# Redesigning a nanobody against a PTS EIIA protein

The target is the PTS EIIA type-4 domain-containing protein from Faecalibaculum rodentium.

Target sequence: MIRVVLTGHGTWASGAKAGLDMVAGERDCLQAVDFDGDTNSLTLRLKEVLDGTDPVFVFCDLAGGTPFQVAALTCRGRDNAWILAGASQPMLLEILPMLESGQDPADLMQTAMRAGHDGIRLLSLTGQK

Starting nanobody, numbered sequentially: QVQLQESGGGLVQPGGSLRLSCSASGSITSDFILGWYRQALGKQRELVANIFSGGSTIYIDSVKGRFTISRDNAKNMVYLQMNSLKPEDTAVYFCNALDLSVFIGGRSKDYWGQGTQVTVSS

The predicted pose of the binder on its target:
Amino acid sequence: MIRVVLTGHGTWASGAKAGLDMVAGERDCLQAVDFDGDTNSLTLRLKEVLDGTDPVFVFCDLAGGTPFQVAALTCRGRDNAWILAGASQPMLLEILPMLESGQDPADLMQTAMRAGHDGIRLLSLTGQK
Amino acid sequence: QVQLQESGGGLVQPGGSLRLSCSASGSITSDFILGWYRQALGKQRELVANIFSGGSTIYIDSVKGRFTISRDNAKNMVYLQMNSLKPEDTAVYFCNALDLSVFIGGRSKDYWGQGTQVTVSS
């Protein structure tokens, strides 16, 4: 079973999980790890959550941020972990129903990236002439 | 490509201090996690300390308060200040750079130095 871990600054990860749970229901494979500024605590928690042999997707709020770096360090040398920064709800909503589809995890992450891009919309409310 | 070269190891009495230096031949950017690892005779290599791009650090419990990792990206240098050395700190110390700018299939690119011997003995 592919596991999905959200991690980010402040309550970004727990807030994202709460929103996903509201829209799509709770999933045992989805965990959130918040970063409150204590890097040692984050490192211990991510090591615990990411431990195991199952494939894992890590979604982070910000590329280069501490949660992203700790996730990369924790997953070093592991060929079944994928880390994506700049995560958004459309990415997760797209792939969470697909985790047991048998698709290649790398393809699922490309699908997540496309869903993220497609989910960025700008509505212009300028008047009609 | 990054090549790492450690220096500053040696023989020191218990309670003494050493400062290890690691120079890089390529650019160390903010996308690297830098670290020091050590390997005692007959044991597996273990983490000593990491320093992240934002300057935050982690240490294993046995060295907290005694060792300090630092980096100078402008000089392509990583340092480990080792104070209050104990016989248990005797090991080969390796500099490590983990490149976060290159991921393929969830993998990052590691660079390791050749190591420098630290011996703490009376």

Every structure and every effect on binding described here is computed, not measured.

## 1. Positions 96 and 100

If I introduce serine in place of the binder's Asn96 and glycine in place of Leu100, does binding go down? Yes, it is predicted to drop sharply. Asn96 hydrogen-bonds to target Arg76, while Leu100 rests against target Phe68, Gln69 and Ala72. Shortening both plausibly removes that support, but the variant cannot be placed reliably. The starting sequence remains the baseline.

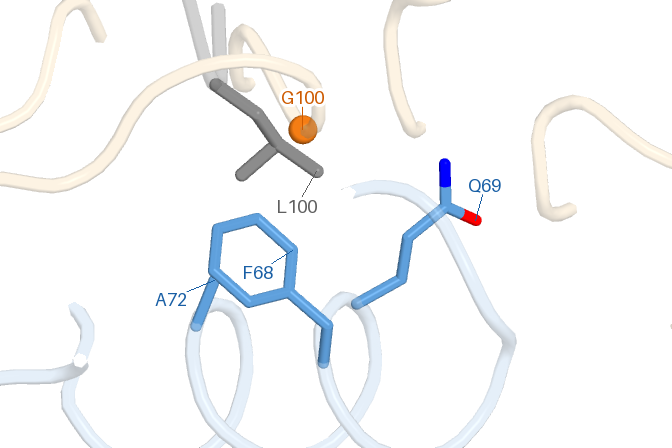
Glycine in place of Leu100 near target Phe68, Gln69 and Ala72, with the old side chain gray, the new orange and target residues blue. Throughout, dashed lines are the polar contacts of just the one model drawn; a bond that most other predictions lack is treated as absent in the text.

## 2. Positions 98 and 108

Should I worry about proline in place of Leu98 and alanine in place of Ser108? Yes, predicted binding is far worse. Leu98 lies against target Leu73 and Arg76, whereas Ser108 only grazes that arginine. Proline may distort the binder's CDR3 loop, though the modelled complex is too uncertain to tell.

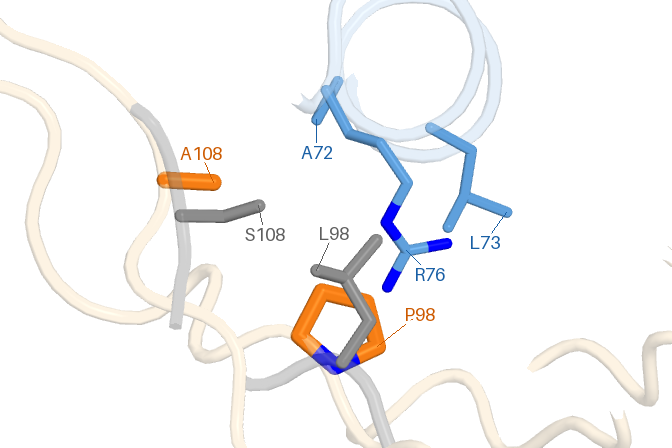
Proline in place of Leu98 and alanine in place of Ser108, with target Ala72, Leu73 and Arg76.

## 3. Positions 96 and 106

Which way does binding move with aspartate in place of Asn96 and methionine in place of Gly106? Nowhere much; the prediction stays flat. Aspartate turns the hydrogen bond to target Arg76 into a salt bridge, and methionine finds no lasting partner. Neither is kept.

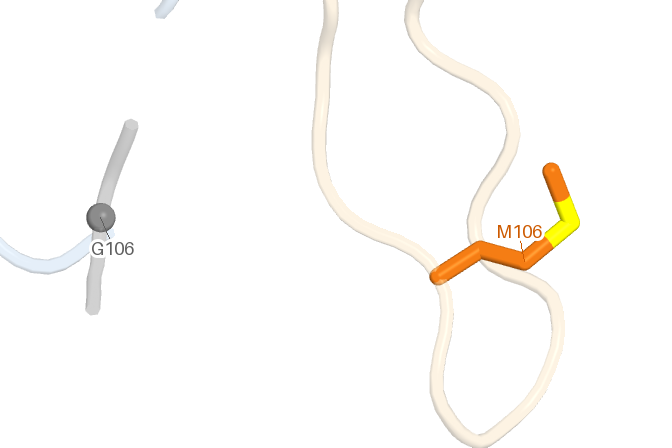
Methionine in place of Gly106, with the old binder overlaid on the new pose.

## 4. Positions 54 and 105

With glutamine in place of Gly54 and glutamate in place of Gly105, does binding fall? No, it is expected to hold about steady. Both glycines only brush the target. Glutamine adds a hydrogen bond to target Thr66 and glutamate makes no stable contact, leaving the baseline unchanged.

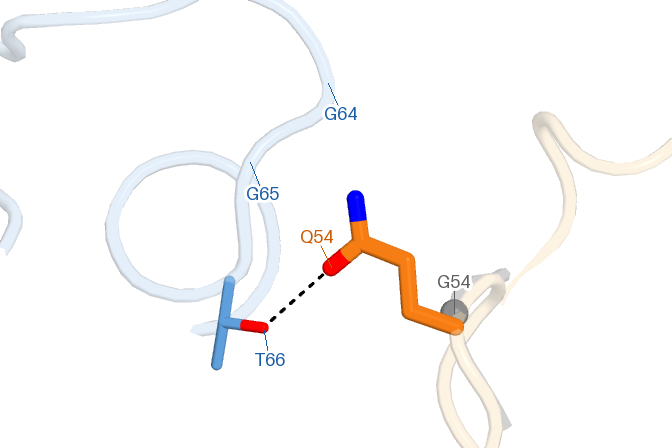
Glutamine in place of Gly54, beside target Gly64, Gly65 and Thr66.

## 5. Positions 33 and 103

Could valine in place of both Ile33 and Phe103 wreck binding? No, predicted binding hardly changes. Val33 still meets target Gln69, while Val103 gives up the contact with target Ala72, suggesting that the ring is dispensable. The baseline stays.

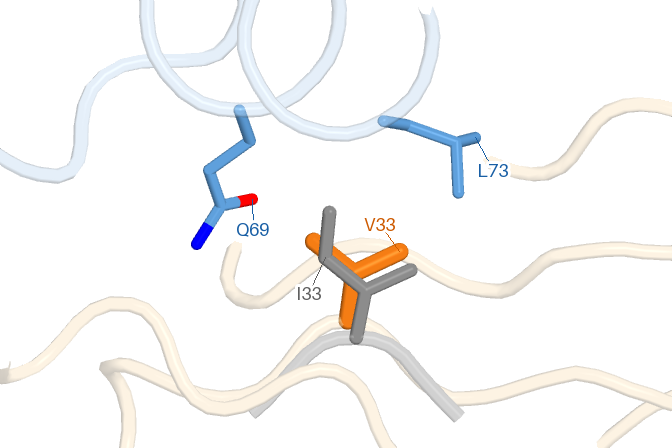
Valine in place of Ile33, with target Gln69 and Leu73.

## 6. Positions 54 and 59

Where does binding go with phenylalanine in place of Gly54 and tryptophan in place of Tyr59? Downward, in the prediction. The original residues only skim target Gln69 and Asn40, respectively. With no trustworthy structure for the bulkier pair, the contacts leave the loss unexplained.

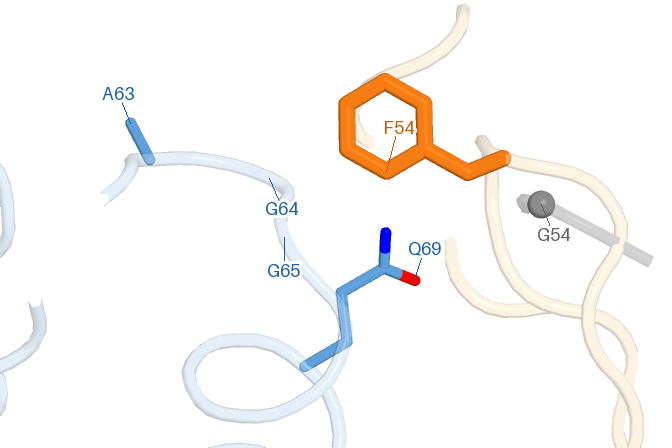
Phenylalanine in place of Gly54, near target Ala63, Gly64, Gly65 and Gln69.

## 7. Positions 56 and 98

If I put aspartate in place of Ser56 and phenylalanine in place of Leu98, does binding go down? No, it is predicted to rise. Where serine hardly reaches target Thr39 and Thr66, aspartate hydrogen-bonds to both, and a carboxylate is a natural partner for threonine hydroxyls. Phenylalanine keeps leucine's contacts with target Leu73 and Arg76, and its broader ring takes over target Ala72 from the binder's Leu100. The backbone of binder Tyr59 also gains a hydrogen bond to target Asn40. Either substitution could be responsible, and both enter the baseline.

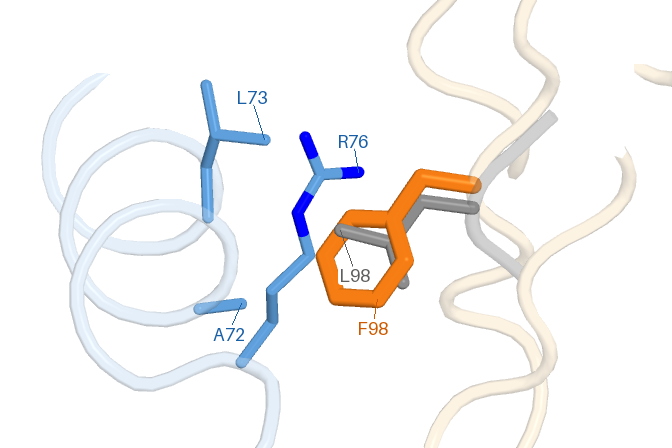
Phenylalanine in place of Leu98, with target Ala72, Leu73 and Arg76.

## 8. Positions 52 and 108

Should leucine in place of Phe52 and proline in place of Ser108 worry me? No, they enhance predicted binding. Phe52 touches target Thr39, Gln69, Val70 and Leu73; the smaller leucine settles against Thr66 and Gln69. Binder Leu100 regains target Ala72, although contacts with target Asn40 and Thr43 disappear. Position 108 has no stable partner either way, so any help from proline may come from stiffening the loop. Both substitutions carry forward.

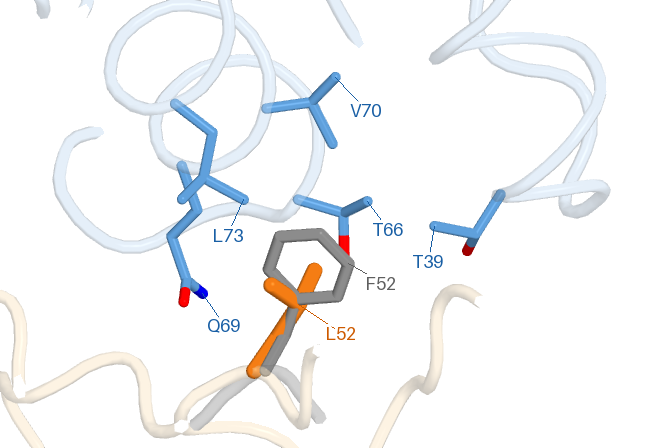
Leucine in place of Phe52, among target Thr39, Thr66, Gln69, Val70 and Leu73.

## 9. Positions 96 and 110

Which direction does binding take with arginine in place of Asn96 and phenylalanine in place of Asp110? Steeply downward, as modelled. Target Arg76 loses both a hydrogen bond and a salt bridge, receiving a nearby positive charge and an uncharged ring instead. Repulsion and lost charge pairing probably both contribute.

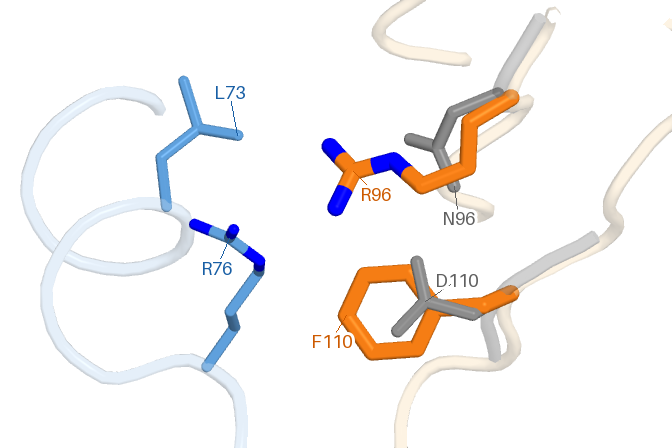
Arginine in place of Asn96 and phenylalanine in place of Asp110, with target Leu73 and Arg76.

## 10. Positions 32 and 104

Does binding drop with asparagine in place of Phe32 and glycine in place of Ile104? No, computed binding goes up, and this design becomes the baseline. Position 32 makes no consistent contact before or after, and glycine gives up isoleucine's contact with target Met113. Binder Arg107, however, gains a hydrogen bond to the backbone of target Arg76, perhaps because a more flexible loop lets it reach.

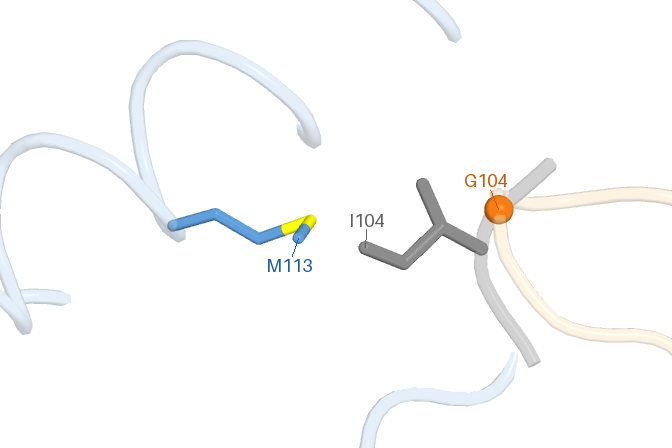
Glycine in place of Ile104, near target Met113.

## 11. Positions 33 and 110

Are leucine in place of Ile33 and tyrosine in place of Asp110 cause for concern? Yes, binding is predicted to worsen greatly. Leucine preserves the contacts with target Gln69 and Leu73, but tyrosine merely leans on target Arg76, making the lost salt bridge the likelier cause. Contacts with target Thr66 are lost too.

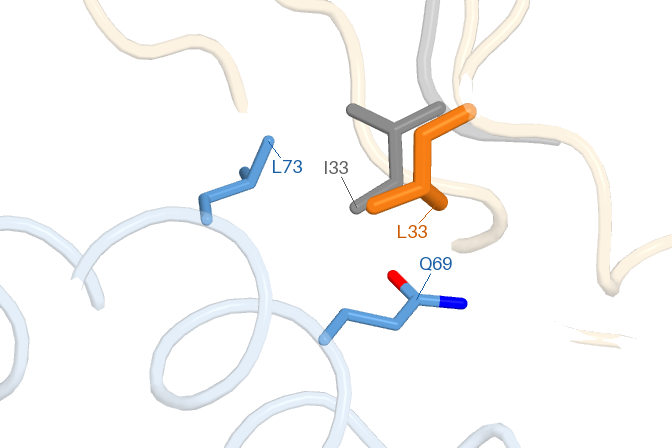
Leucine in place of Ile33, beside target Gln69 and Leu73.

## 12. Positions 33 and 52

How does binding move with phenylalanine in place of Ile33 and glycine in place of Leu52? Far downward, by prediction. The ring reaches additionally to target Phe68 and Ala72, while glycine abandons most of leucine's packing. The binder shifts, breaking hydrogen bonds from its Ser53 to target Gln69 and its Asp56 to target Thr39. New bonds to Gln69 apparently cannot compensate.

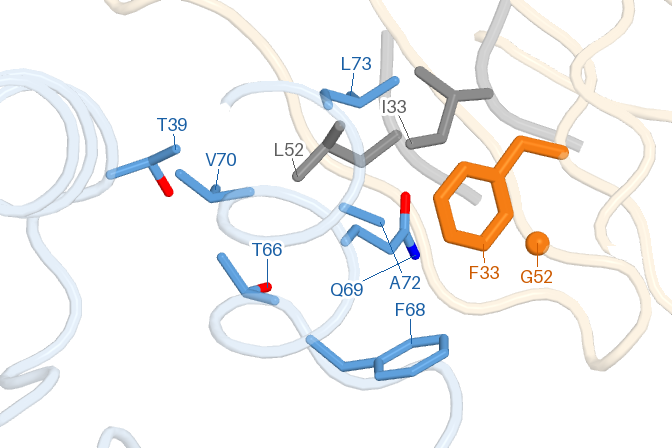
Phenylalanine in place of Ile33 and glycine in place of Leu52, with target residues including Thr66, Phe68, Gln69 and Ala72.

## 13. Positions 50 and 107

If I use threonine in place of Asn50 and tyrosine in place of Arg107, does binding weaken? Yes, it is predicted to fall. Threonine retains little of asparagine's contact with target Leu73, and tyrosine loses arginine's hydrogen bonds to the target backbone at Arg76 and Arg78. Either loss could matter.

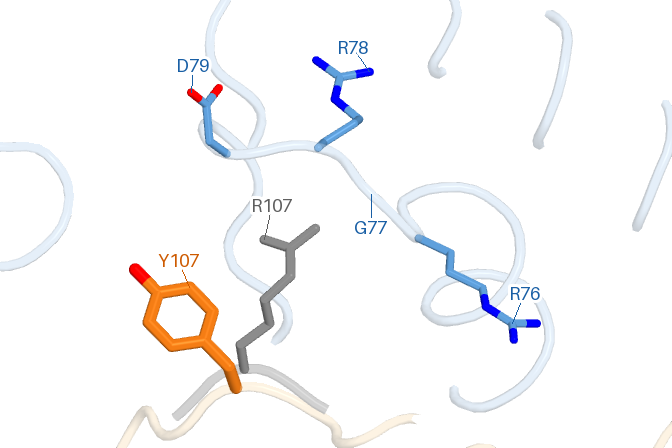
Tyrosine in place of Arg107, near target Arg76, Gly77, Arg78 and Asp79.

## 14. Positions 54 and 57

Might leucine in place of Gly54 and asparagine in place of Thr57 hurt binding? Yes, modelled binding worsens. Neither position engages the target much before or after, and binder Ser30 and Ser53 even gain hydrogen bonds, so the contacts do not explain this result.

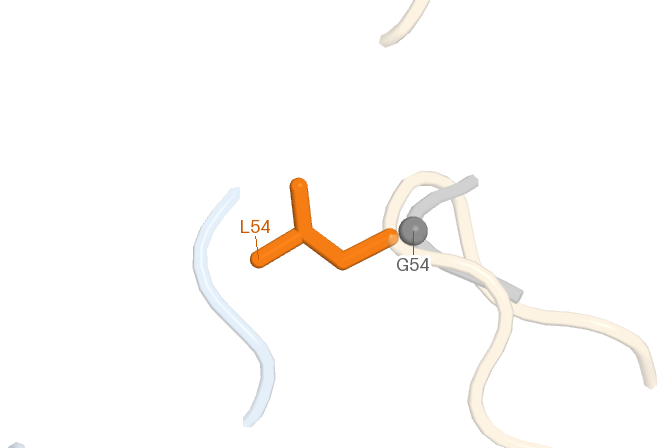
Leucine in place of Gly54, with no target residue close enough to draw.

## 15. Positions 53 and 110

Which way does binding head with histidine in place of Ser53 and tyrosine in place of Asp110? Sharply downward, in the prediction. Histidine keeps the backbone hydrogen bond to target Gln69 but loses the one from serine's hydroxyl. Tyrosine again trades the salt bridge with target Arg76 for simple packing.

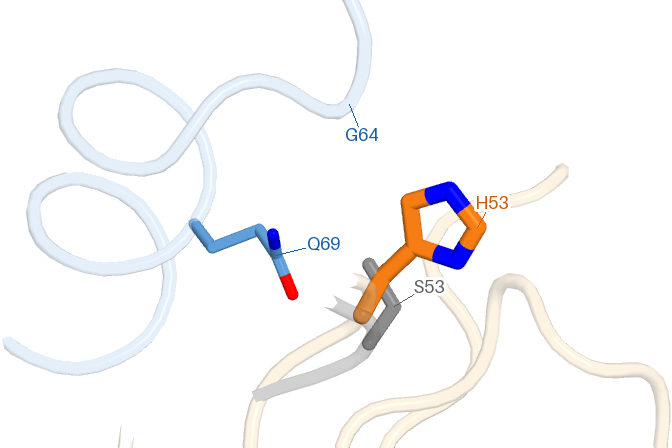
Histidine in place of Ser53, with target Gly64 and Gln69.

## 16. Positions 53 and 107

With lysine in place of Ser53 and serine in place of Arg107, does binding go down? Yes, it is expected to drop. Lysine likewise retains only the backbone bond to target Gln69, and serine seems too short to reach the target backbone at Arg76 and Arg78.

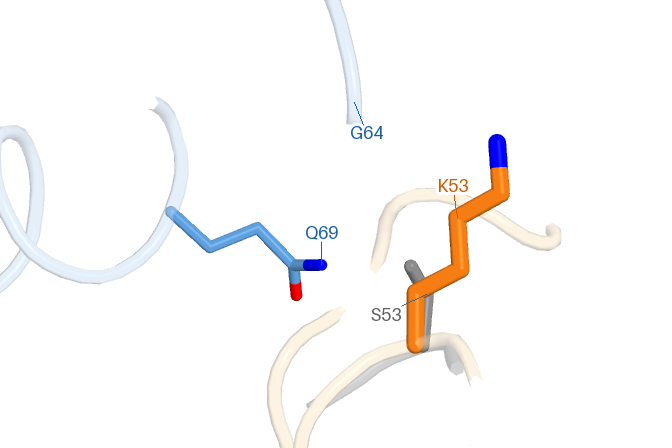
Lysine in place of Ser53, with target Gly64 and Gln69.

## 17. Positions 33 and 56

Should I be wary of asparagine in place of Ile33 and glutamate in place of Asp56? Yes, predicted binding is much weaker. Asparagine exchanges nonpolar packing against target Gln69 and Leu73 for a hydrogen bond to Gln69. Glutamate bonds to target Thr39 but misses Thr66, suggesting that length matters even when charge is preserved.

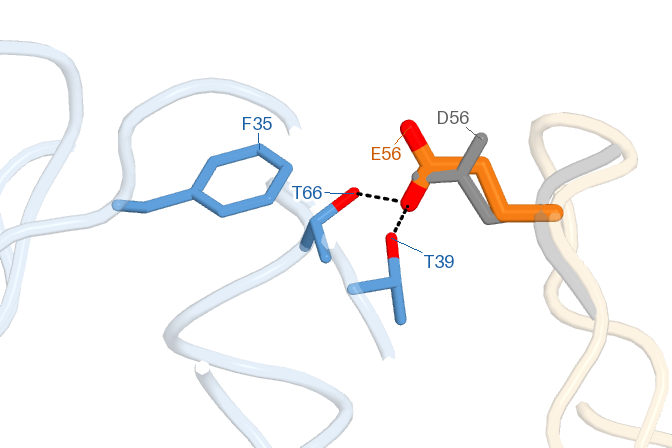
Glutamate in place of Asp56, near target Phe35, Thr39 and Thr66.

## 18. Positions 33 and 100

Where does binding move with valine in place of Ile33 and phenylalanine in place of Leu100? Downward, as computed. Valine keeps isoleucine's partners and appears tolerated in design 5, so suspicion falls on phenylalanine, which holds target Phe68 and Gln69 but loses Ala72. Binder Asn50 and Arg107 also lose contacts.

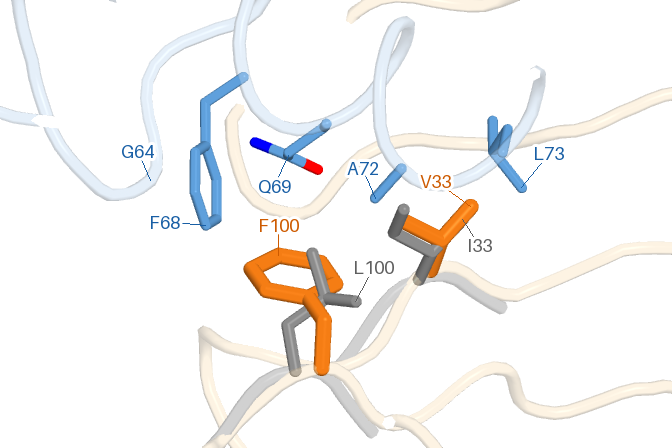
Phenylalanine in place of Leu100 and valine in place of Ile33, with target Gly64, Phe68, Gln69, Ala72 and Leu73.

## What this target wants from a binder

Design 10 is the best overall, with a confidently modelled interface and far better predicted binding than the start. Its substitutions give it Asn32, Leu52, Asp56, Phe98, Gly104 and Pro108.

Final sequence: QVQLQESGGGLVQPGGSLRLSCSASGSITSDNILGWYRQALGKQRELVANILSGGDTIYIDSVKGRFTISRDNAKNMVYLQMNSLKPEDTAVYFCNAFDLSVFGGGRPKDYWGQGTQVTVSS

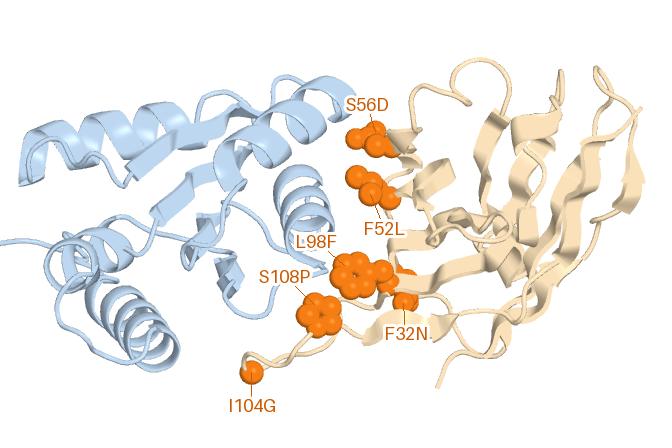
The final complex, with the target pale blue, the binder pale orange and side chains that differ from the start as orange spheres.

Because the substitutions come in pairs, preferences at single positions are inferences. The predictions favor surrounding target Arg76 with polar and acidic partners: hydrogen bonds from binder Tyr37 and Asn96, where aspartate also seems tolerated, and a salt bridge from Asp110. Binder Arg107 holds the target backbone alongside.

Along the target helix bearing Gln69, Ala72 and Leu73, they favor closely fitted nonpolar side chains: the binder's Ile33, Leu52, Phe98 and Leu100, supported by Asn50. Short polar residues complete the interface, with binder Ser53 bonding to target Gln69 and binder Asp56 to target Thr39 and Thr66.

The clearest thing to avoid is an aromatic ring in place of Asp110, since every such design has far worse predicted binding. The predictions also disfavor designs with positive charge at binder position 96, proline at 98, glycine at 52 or 100, a polar residue at 33, longer side chains at 53 or 56, bulky nonpolar groups at 54, or no arginine at 107.